Designing a minibinder against an IrrE N-terminal-like domain

The target is an IrrE N-terminal-like domain-containing protein from Burkholderiales.

Target sequence: MMHAFRALPMKRAEIRVVAHNLRRSLGLEGRLWFPVLQLVEHAFPRLDKKYHFEVAEYDELGDSHGLTERDGDSVCIKIREDIYDRAYADEGRDRGTVAHEAGHYLLHARSPALHRHFGGELKSYEDPEWQAKAFQGELLVPKHLVVGMSAVDVTRECGVSYDAAEYQLKPYAAGK

Starting binder sequence: MEEKLKKIEEAKSNEEQIEEMKKVLDYLNKTKDKEGMKEFIKFLKKVNFAGLFLLMGFMTPEERAEFLFLIIEVQN

Predicted complex (target, then binder):
């Protein structure tokens, strides 16, 4: 995937601190299943008056499942209607899409000016898509609560896809 | 205060940015400057929203609760 810009470096451990303290701020530190739609629809508007959430028609977003847009001081998370409906019905992949956009909002939409990619290989912790995916995983699969759980257990208890559970447990098993 | 916030914006790494944010936080806590804290929160909402939650890692539970209340109170 070609990257047109890079974010300030942010390691997985720092992203974990953000996700953990977000959970803590919502009284959800000990809960495996994170209510990601309530976060983007209700919590963020209370924390940031210039933020709003939209469900977008399929034709508006086309092949994009969701996006985070900035317009001056205003920021909007848009989720394609079919993705929103499946996330509302507790489908893990689609809940992951919503969490991914929440990552872009928290980490990128209101951050220092992004740097244009300069042609070299982009390190993962400088790649905004890597950072958003890391946030998605750290938010939905909280490291401190999933110790000893299998990918099947994480899928069920955290409400993520099996692929997402495997993906996130891999760095945790490596001590990351 | 304005000079301190500019250093945060000009940081070249996440580590530098966190350190400058922590310096501001420590100063505001030491001087008990609630209006300055509101200004700092408004700034972070604009330029580094994730930074609000990073800073909570340096706080006691009581400090986090007060900080969260101020986050909700302060609007752009």
């Amino acid at each position: 995937m070609m990257h047109a810009f890079r974010a300030l470096p942010m390691k997985r451990a720092e992203i974990r601190v953000v996700a953990h303290n977000l959970r803590r701020s919502l009284g959800l530190e000990g809960r495996l299943w994170f209510p990601v739609l309530q976060l983007v629809e209700h919590a963020f508007p209370r924390l940031d008056k210039k933020y709003h959430f939209e469900v977008a028609e399929y034709d508006e977003l086309g092949d994009s499942h969701g996006l985070t847009e900035r317009d001056g001081d205003s920021v909007c998370i848009k989720i394609r209607e079919d993705i929103y409906d499946r996330a509302y019905a507790d489908e893990g992949r689609d809940r992951g899409t919503v969490a991914h956009e929440a990552g872009h909002y928290l980490l990128h939409a209101r951050s220092p000016a992004l740097h244009r990619h300069f042609g070299g290989e982009l390190k993962s912790y400088e790649d905004p898509e890597w950072q958003a995916k890391a946030f998605q995983g750290e938010l939905l699969v909280p490291k401190h609560l999933v110790v000893g759980m299998s990918a099947v257990d994480v899928t069920r208890e955290c409400g993520v896809s099996y692929d997402a559970a495997e993906y996130q447990l891999k760095p945790y098993a490596a001590g990351k | 205060m304005e000079e301190k916030l500019k250093k945060i914006e000009e940081a070249k790494s996440n580590e530098e940015q966190i350190e400058e944010m922590k310096k501001v936080l420590d100063y505001l806590n030491k001087t008990k400057d609630k209006e300055g804290m509101k200004e700092f929160i408004k700034f972070l909402k604009k330029v580094n929203f994730a930074g609000l939650f990073l800073l909570m890692g340096f706080m006691t539970p009581e400090e986090r609760a007060e900080f969260l209340f101020l986050i909700i109170e302060v609007q752009n």

All structures and binding effects described here are computed by a model rather than measured.

1. What does mutating the binder from N to S at position 76 do to binding? It leaves predicted binding about the same, so the starting design remains the incumbent, the best design so far. N76, at the tip of the binder's tail, hydrogen bonds to the target's D48 and rests against its K50. The shorter serine loses the bond and only grazes K50, which suggests that these terminal contacts contribute little.

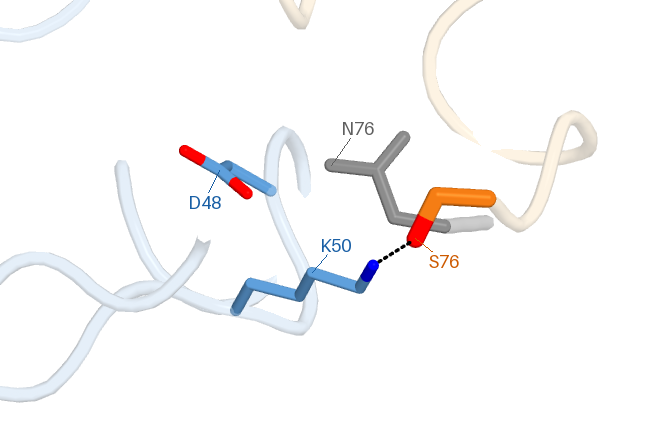
N to S at position 76 beside the target's D48 and K50, with the old side chain in gray, the new one in orange and target residues in blue. The close-ups each come from a single predicted structure, whose polar contacts are dashed; the description keeps to bonds found in a majority of the models.

2. Is L to A at position 55 an improvement over the incumbent? No, it is predicted to be on par and is not kept. This position is in the binder's helix 4, and neither side chain makes lasting contact with the target. Nearby, the binder's N48 and F49 lose their backbone hydrogen bonds to the target's R110, while its A50 gains packing against the target's L106, with no clear net effect.

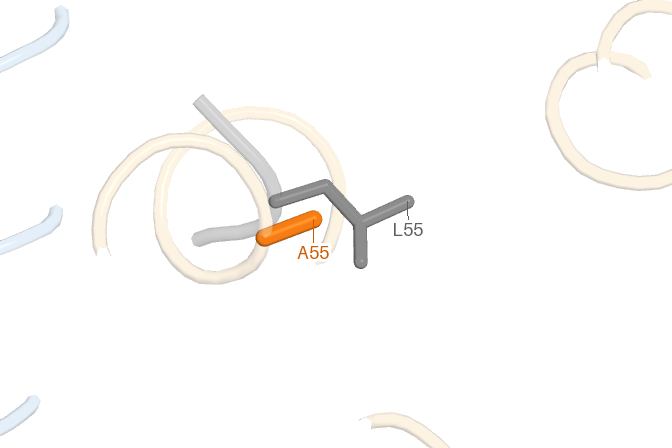
L to A at position 55, with no target residue near enough to be drawn.

3. Assuming a variant with A to N at position 50 were built, would it beat the incumbent? Probably not; it is expected to fall short. A50, in helix 4, nestles against the target's V18 and L107, and its backbone hydrogen bonds to that of the target's L106. Asparagine keeps these contacts and adds a hydrogen bond to the target's S111, though the binder's L54 loses touch with the target's E14. The likely problem is that a larger, polar group fits poorly among hydrophobic neighbors, at a cost the new bond cannot repay.

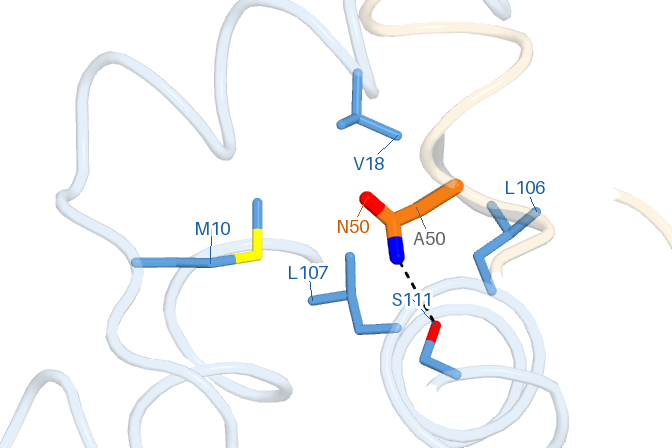
A to N at position 50, with the target's M10, V18, L106, L107 and S111.

4. How does S to D at position 13 affect binding? It is predicted to enhance binding, and this variant becomes the incumbent. S13, in the loop just before the binder's helix 2, only brushes the target's L8. Aspartate instead lies against the target's P9, and the binder's N14 gains a backbone-to-backbone hydrogen bond with that proline. An unfavorable approach between the binder's E15 and the target's E14 also disappears. Aspartate often stabilizes the start of a helix, so it may help seat this segment against the target's loop.

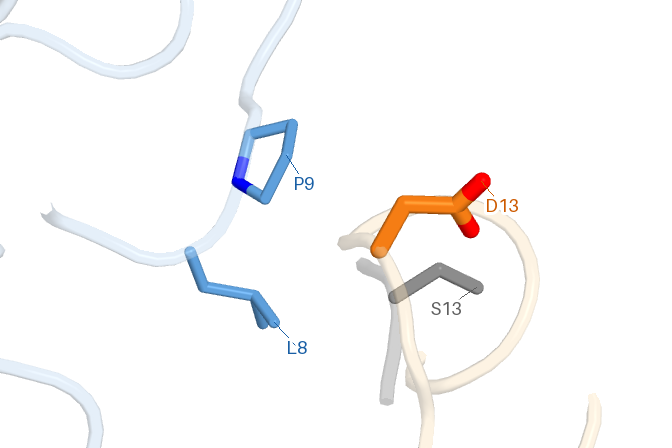
S to D at position 13, with the target's L8 and P9.

5. Does A to D at position 50 improve on the incumbent? No, the model predicts a large step backward. Whereas alanine fits against the target's V18 and L107, the aspartate variant cannot be placed on the target with any confidence, so its contacts are unknown. Burying a charge is generally costlier than burying a neutral amide. Together with the asparagine result, this points to a site that prefers a small, nonpolar side chain.

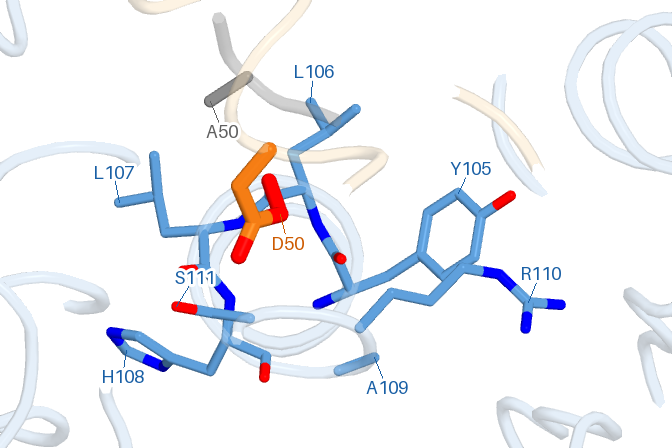
A to D at position 50, with the target's stretch from Y105 to S111.

6. If D to F at position 13 were built, would it outperform the incumbent? Probably not; it is predicted to bind less well. The ring makes only glancing contact with the target's P9, where aspartate sat snugly. The binder's N14 loses its backbone-to-backbone bond with P9 and its packing on the target's M10, its Q17 leaves the target's L8, and its E15 again approaches the target's like-charged E14. A bulky hydrophobic group seems to unsettle this loop without finding a surface to cover.

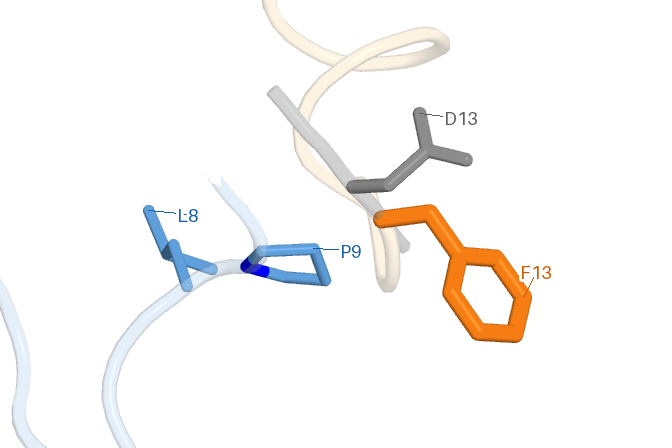
D to F at position 13, with the target's L8 and P9.

7. What does F to L at position 49 do to binding? Predicted binding is essentially unchanged, and the incumbent stays. F49, in helix 4, lies against the target's L47, Y105, L106 and R110. Leucine gives up the packing on R110 but retains the rest, along with the backbone hydrogen bond to R110. This patch apparently accepts an aliphatic side chain as readily as an aromatic one.

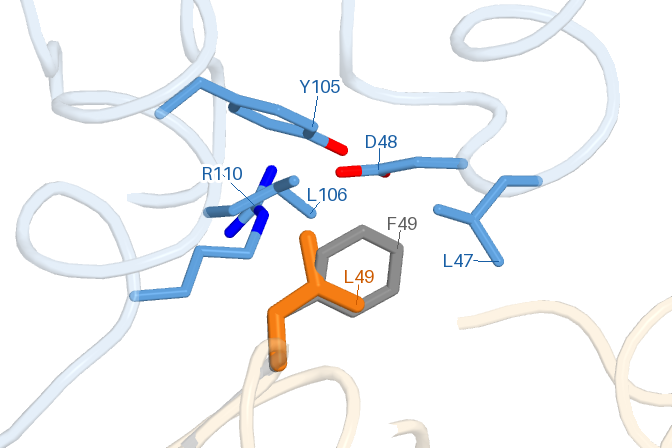
F to L at position 49, with the target's L47, D48, Y105, L106 and R110.

8. Is I to W at position 72 an improvement over the incumbent? No, the two are on par in the prediction, so isoleucine is retained. I72, in the binder's helix 5, just reaches the target's R46 and L47. Tryptophan presses against both and against the target's L26, and hydrogen bonds to the backbone of the target's S25. Meanwhile, the binder's N14 loses packing on the target's M10 and E14. There is evidently room for a large ring here, but filling it brings no net gain.

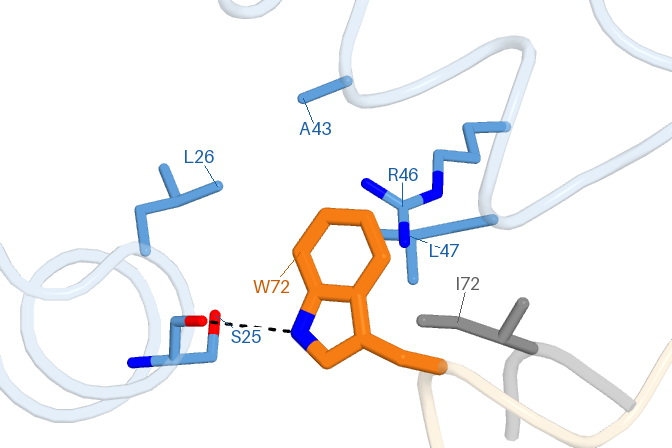
I to W at position 72, with the target's S25, L26, A43, R46 and L47.

9. Assuming D to H at position 13 were built, would it beat the incumbent? Probably not; they are expected to be even, and aspartate stays. Histidine makes no persistent contact with the target, and the binder's N14 trades its backbone-to-backbone bond with the target's P9 for a side-chain bond. Neither a negative charge nor direct packing on P9 therefore seems essential at position 13. Polarity may be what separates aspartate and histidine from phenylalanine, although the contacts do not settle this.

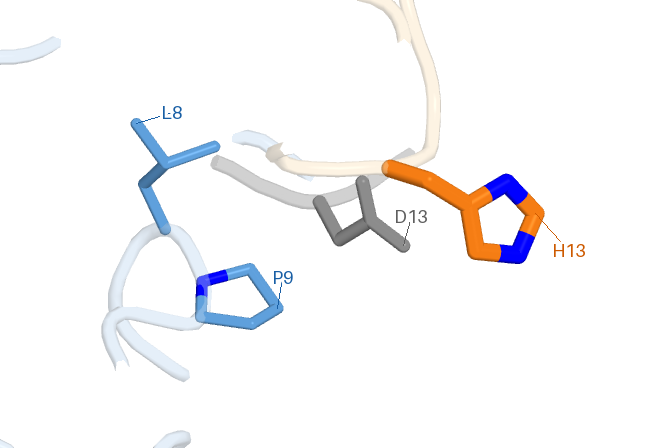
D to H at position 13, with the target's L8 and P9.

10. What effect does F to M at position 49 have on binding? It strengthens predicted binding, and the new incumbent carries M49 along with D13. Methionine keeps phenylalanine's packing against the target's Y105 and L106 but loses that against L47 and R110. The backbone bonds from binder positions 48 and 49 to R110 also go, so the contacts do not explain the gain. Perhaps a flexible, unbranched chain fits this hydrophobic patch with less strain than phenylalanine or leucine.

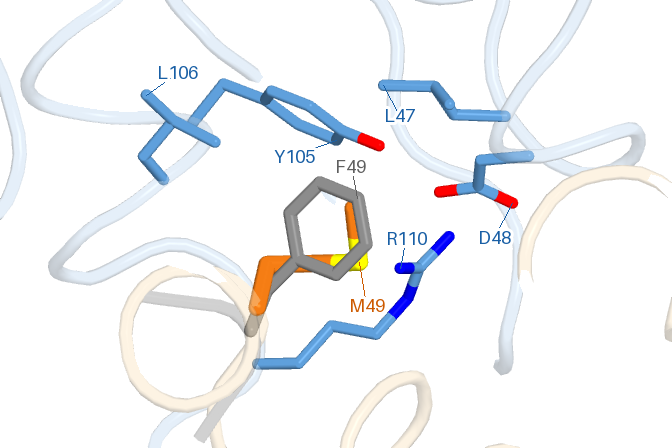
F to M at position 49, with the target's L47, D48, Y105, L106 and R110.

11. Does A to M at position 11 improve on the incumbent? No, it is predicted to be level and is not adopted. A11, in the loop before helix 2, skims the target's L8, and the longer methionine finds no stable partner. The binder's D13 slips off the target's P9, while its N14 gains packing there and loses it on the target's M10. Added hydrophobic bulk seems to offer nothing when it does not settle against the target.

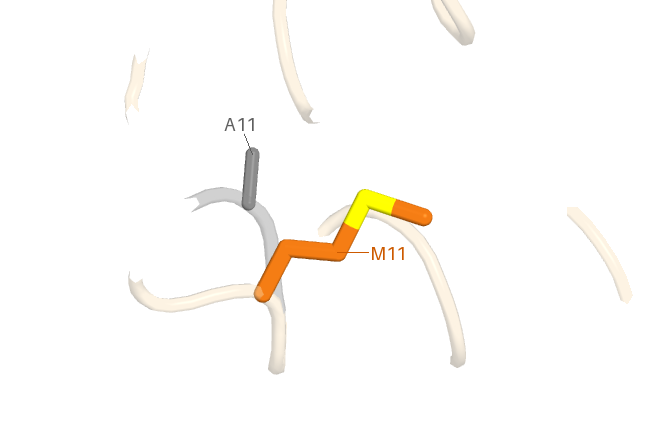
A to M at position 11, with no target residue within drawing range.

12. Were I to D at position 72 built, would it surpass the incumbent? Very probably not; it is predicted to fall far short. Aspartate turns isoleucine's light contact with the target's R46 and L47 into a salt bridge with R46. However, the binder shifts: its A50 and F53 both leave the target's V18, and its N14 loses a hydrogen bond to the target's E14. Since isoleucine and tryptophan both serve here, the position probably needs hydrophobic character, and the charge pair seems a poor exchange for the central packing.

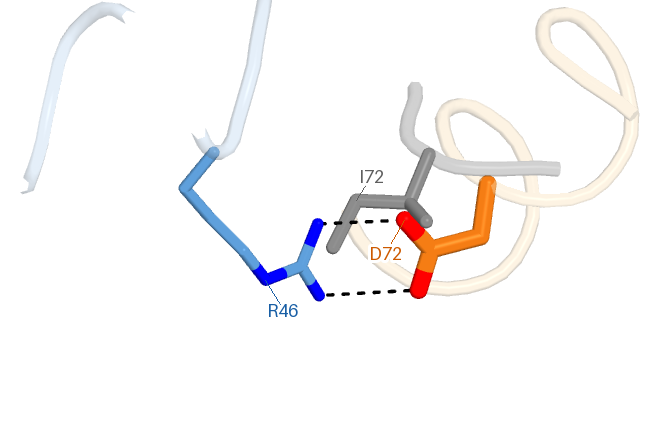
I to D at position 72 near the target's R46, with the old binder laid onto the new pose.

13. What does F to T at position 53 do to binding? It severely impairs predicted binding. F53, in helix 4, spreads its ring across the target's V18, N21 and L22, and its backbone hydrogen bonds to N21. With threonine, the model finds no reliable binding arrangement. A short, partly polar side chain cannot cover the same surface, which suggests that the ring anchors the interface.

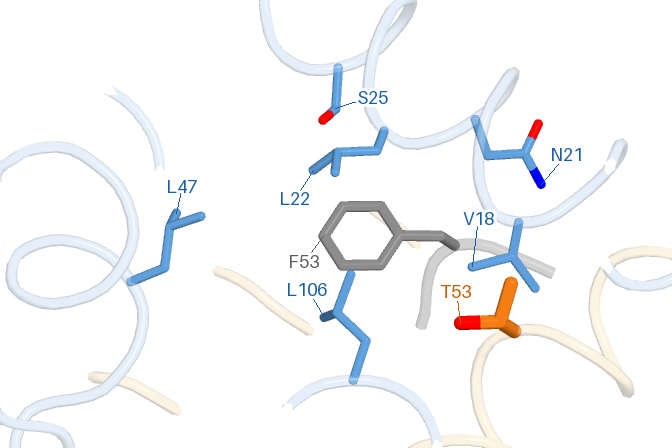
F to T at position 53, with the target's V18, N21, L22, S25, L47 and L106.

14. Is N to A at position 14 an improvement over the incumbent? Yes, it is a predicted improvement, and A14 joins D13 and M49 in the incumbent. At the start of helix 2, alanine preserves asparagine's backbone bond with the target's P9 and its packing on the target's M10. It gives up the hydrogen bond and packing with the target's E14. Those losses do not explain a gain, but alanine favors a helix more than asparagine does and may steady the contacts that remain.

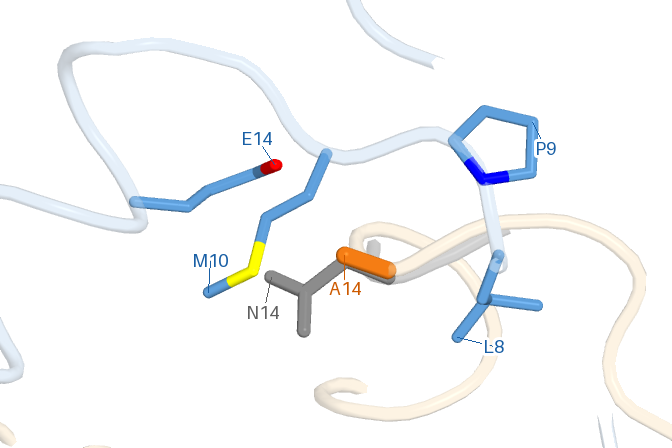
N to A at position 14, with the target's L8, P9, M10 and E14.

15. Assuming Q to N at position 75 were built, would it beat the incumbent? Probably not; the model has them even, so glutamine remains. Q75, in the binder's tail, lies along the target's K49 and hydrogen bonds to its backbone. The shorter asparagine scarcely reaches K49, but the binder's N76 picks up hydrogen bonds to the target's D48, K49 and K50. The tail appears able to swap one set of polar contacts for another.

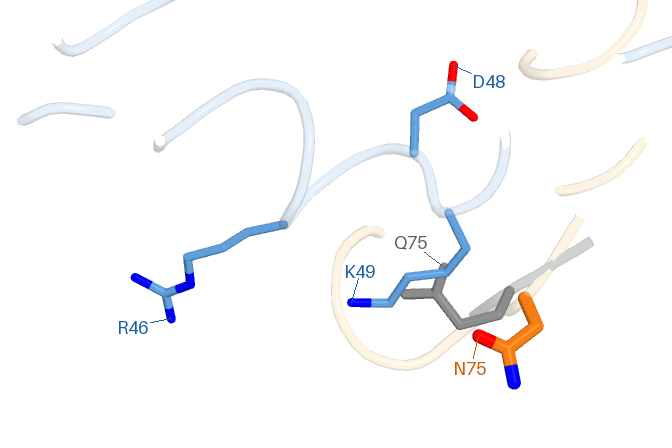
Q to N at position 75, with the target's R46, D48 and K49.

16. How does R to D at position 64 change binding? It weakens predicted binding and is dropped. R64, in helix 5, rests against the target's R24 despite their shared positive charge, and aspartate replaces this pairing with a salt bridge. Elsewhere, though, the binder's K45, V47 and A50 lose contacts with the target's R110, P112 and L106, respectively. Arginines can stack on one another, and aspartate is a poor helix former, so the swap may cost more in fit than it gains in attraction.

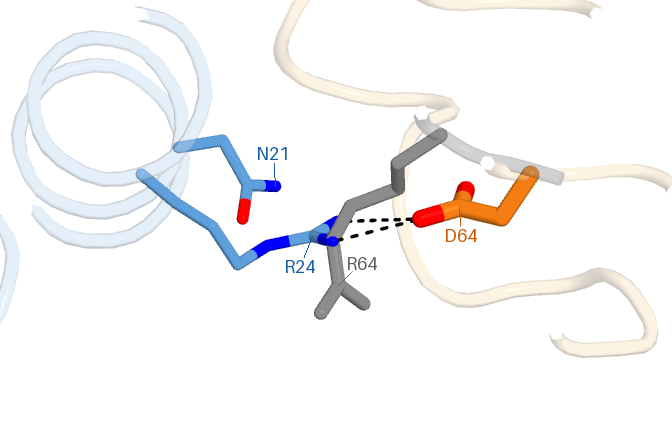
R to D at position 64, with the target's N21 and R24.

17. Does K to E at position 46 improve on the incumbent? No, predicted binding is on par, and lysine is kept. This residue in the binder's helix 3 has only a marginal contact with the target's R110, before and after the mutation. Glutamate could in principle attract the arginine, but no salt bridge forms. The charge here probably matters little because the side chain is so loosely engaged.

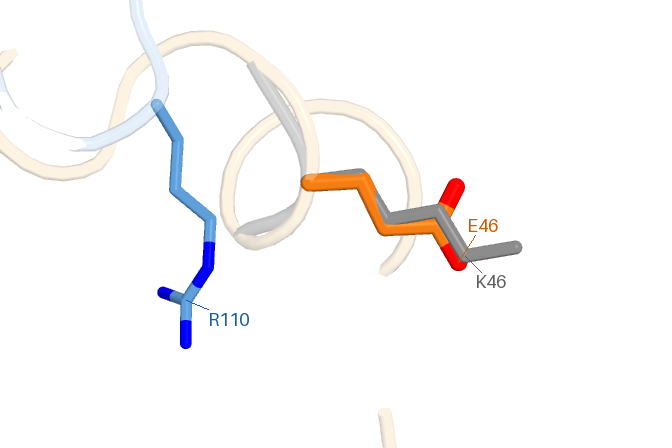
K to E at position 46, with the target's R110.

18. If F to Q at position 53 were built, would it beat the incumbent? Very probably not; it is expected to be much worse. Glutamine still touches the target's V18, N21 and L22, keeps the backbone bond to N21 and adds a hydrogen bond to the backbone of L22. Yet reaching the same residues does not make a polar amide equivalent to a broad nonpolar ring. As with threonine, the likely loss is hydrophobic burial.

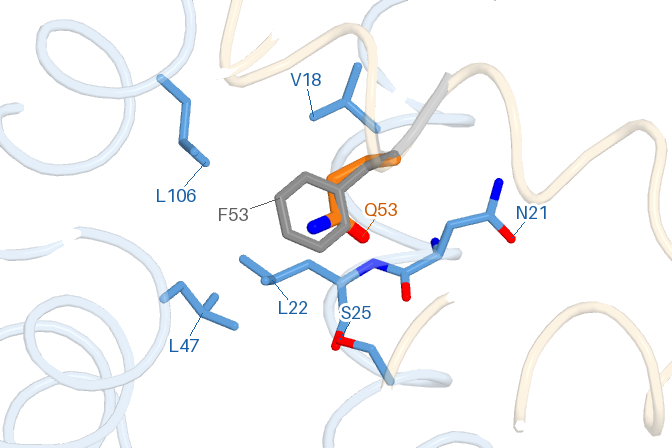
F to Q at position 53, with the target's V18, N21, L22, S25, L47 and L106.

The best design overall comes from trial 14 and carries S to D at position 13, N to A at position 14 and F to M at position 49. It is predicted to bind far better than the starting design, with a confidently modelled interface.

Final binder sequence: MEEKLKKIEEAKDAEEQIEEMKKVLDYLNKTKDKEGMKEFIKFLKKVNMAGLFLLMGFMTPEERAEFLFLIIEVQN

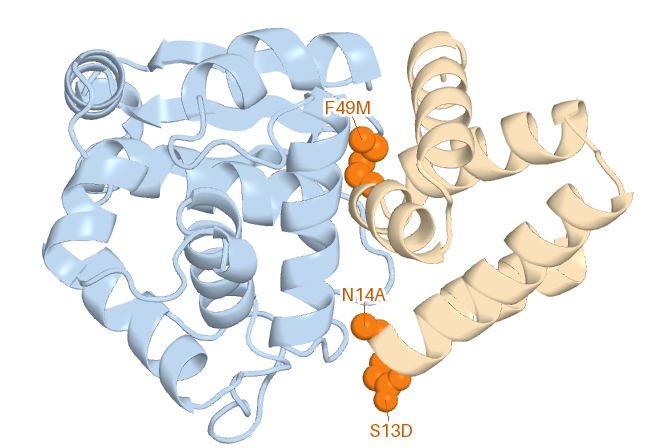
The whole final complex, with the target in pale blue, the binder in pale orange and the side chains that differ from the start as orange spheres.

For this target, the predictions favor a hydrophobic face on the binder's helix 4. Position 53 does best with phenylalanine over the target's V18, N21 and L22, position 50 with a small alanine against V18 and L106, and position 49 with methionine on Y105 and L106. The binder's L54, though never varied, extends this face across the target's M10, V17 and V18.

Beside the target's P9 and M10, the predictions favor aspartate at binder position 13, with histidine about as good, followed by alanine at 14. In helix 5, they favor a hydrophobic residue at 72 and arginine over aspartate at 64. The mutations tried at 11, 46, 55, 75 and 76 make little difference.

The model disfavors polar replacements at 50 and 53, phenylalanine at 13 and aspartate at 72. Above all, it argues against giving up a good hydrophobic fit for an extra hydrogen bond or salt bridge.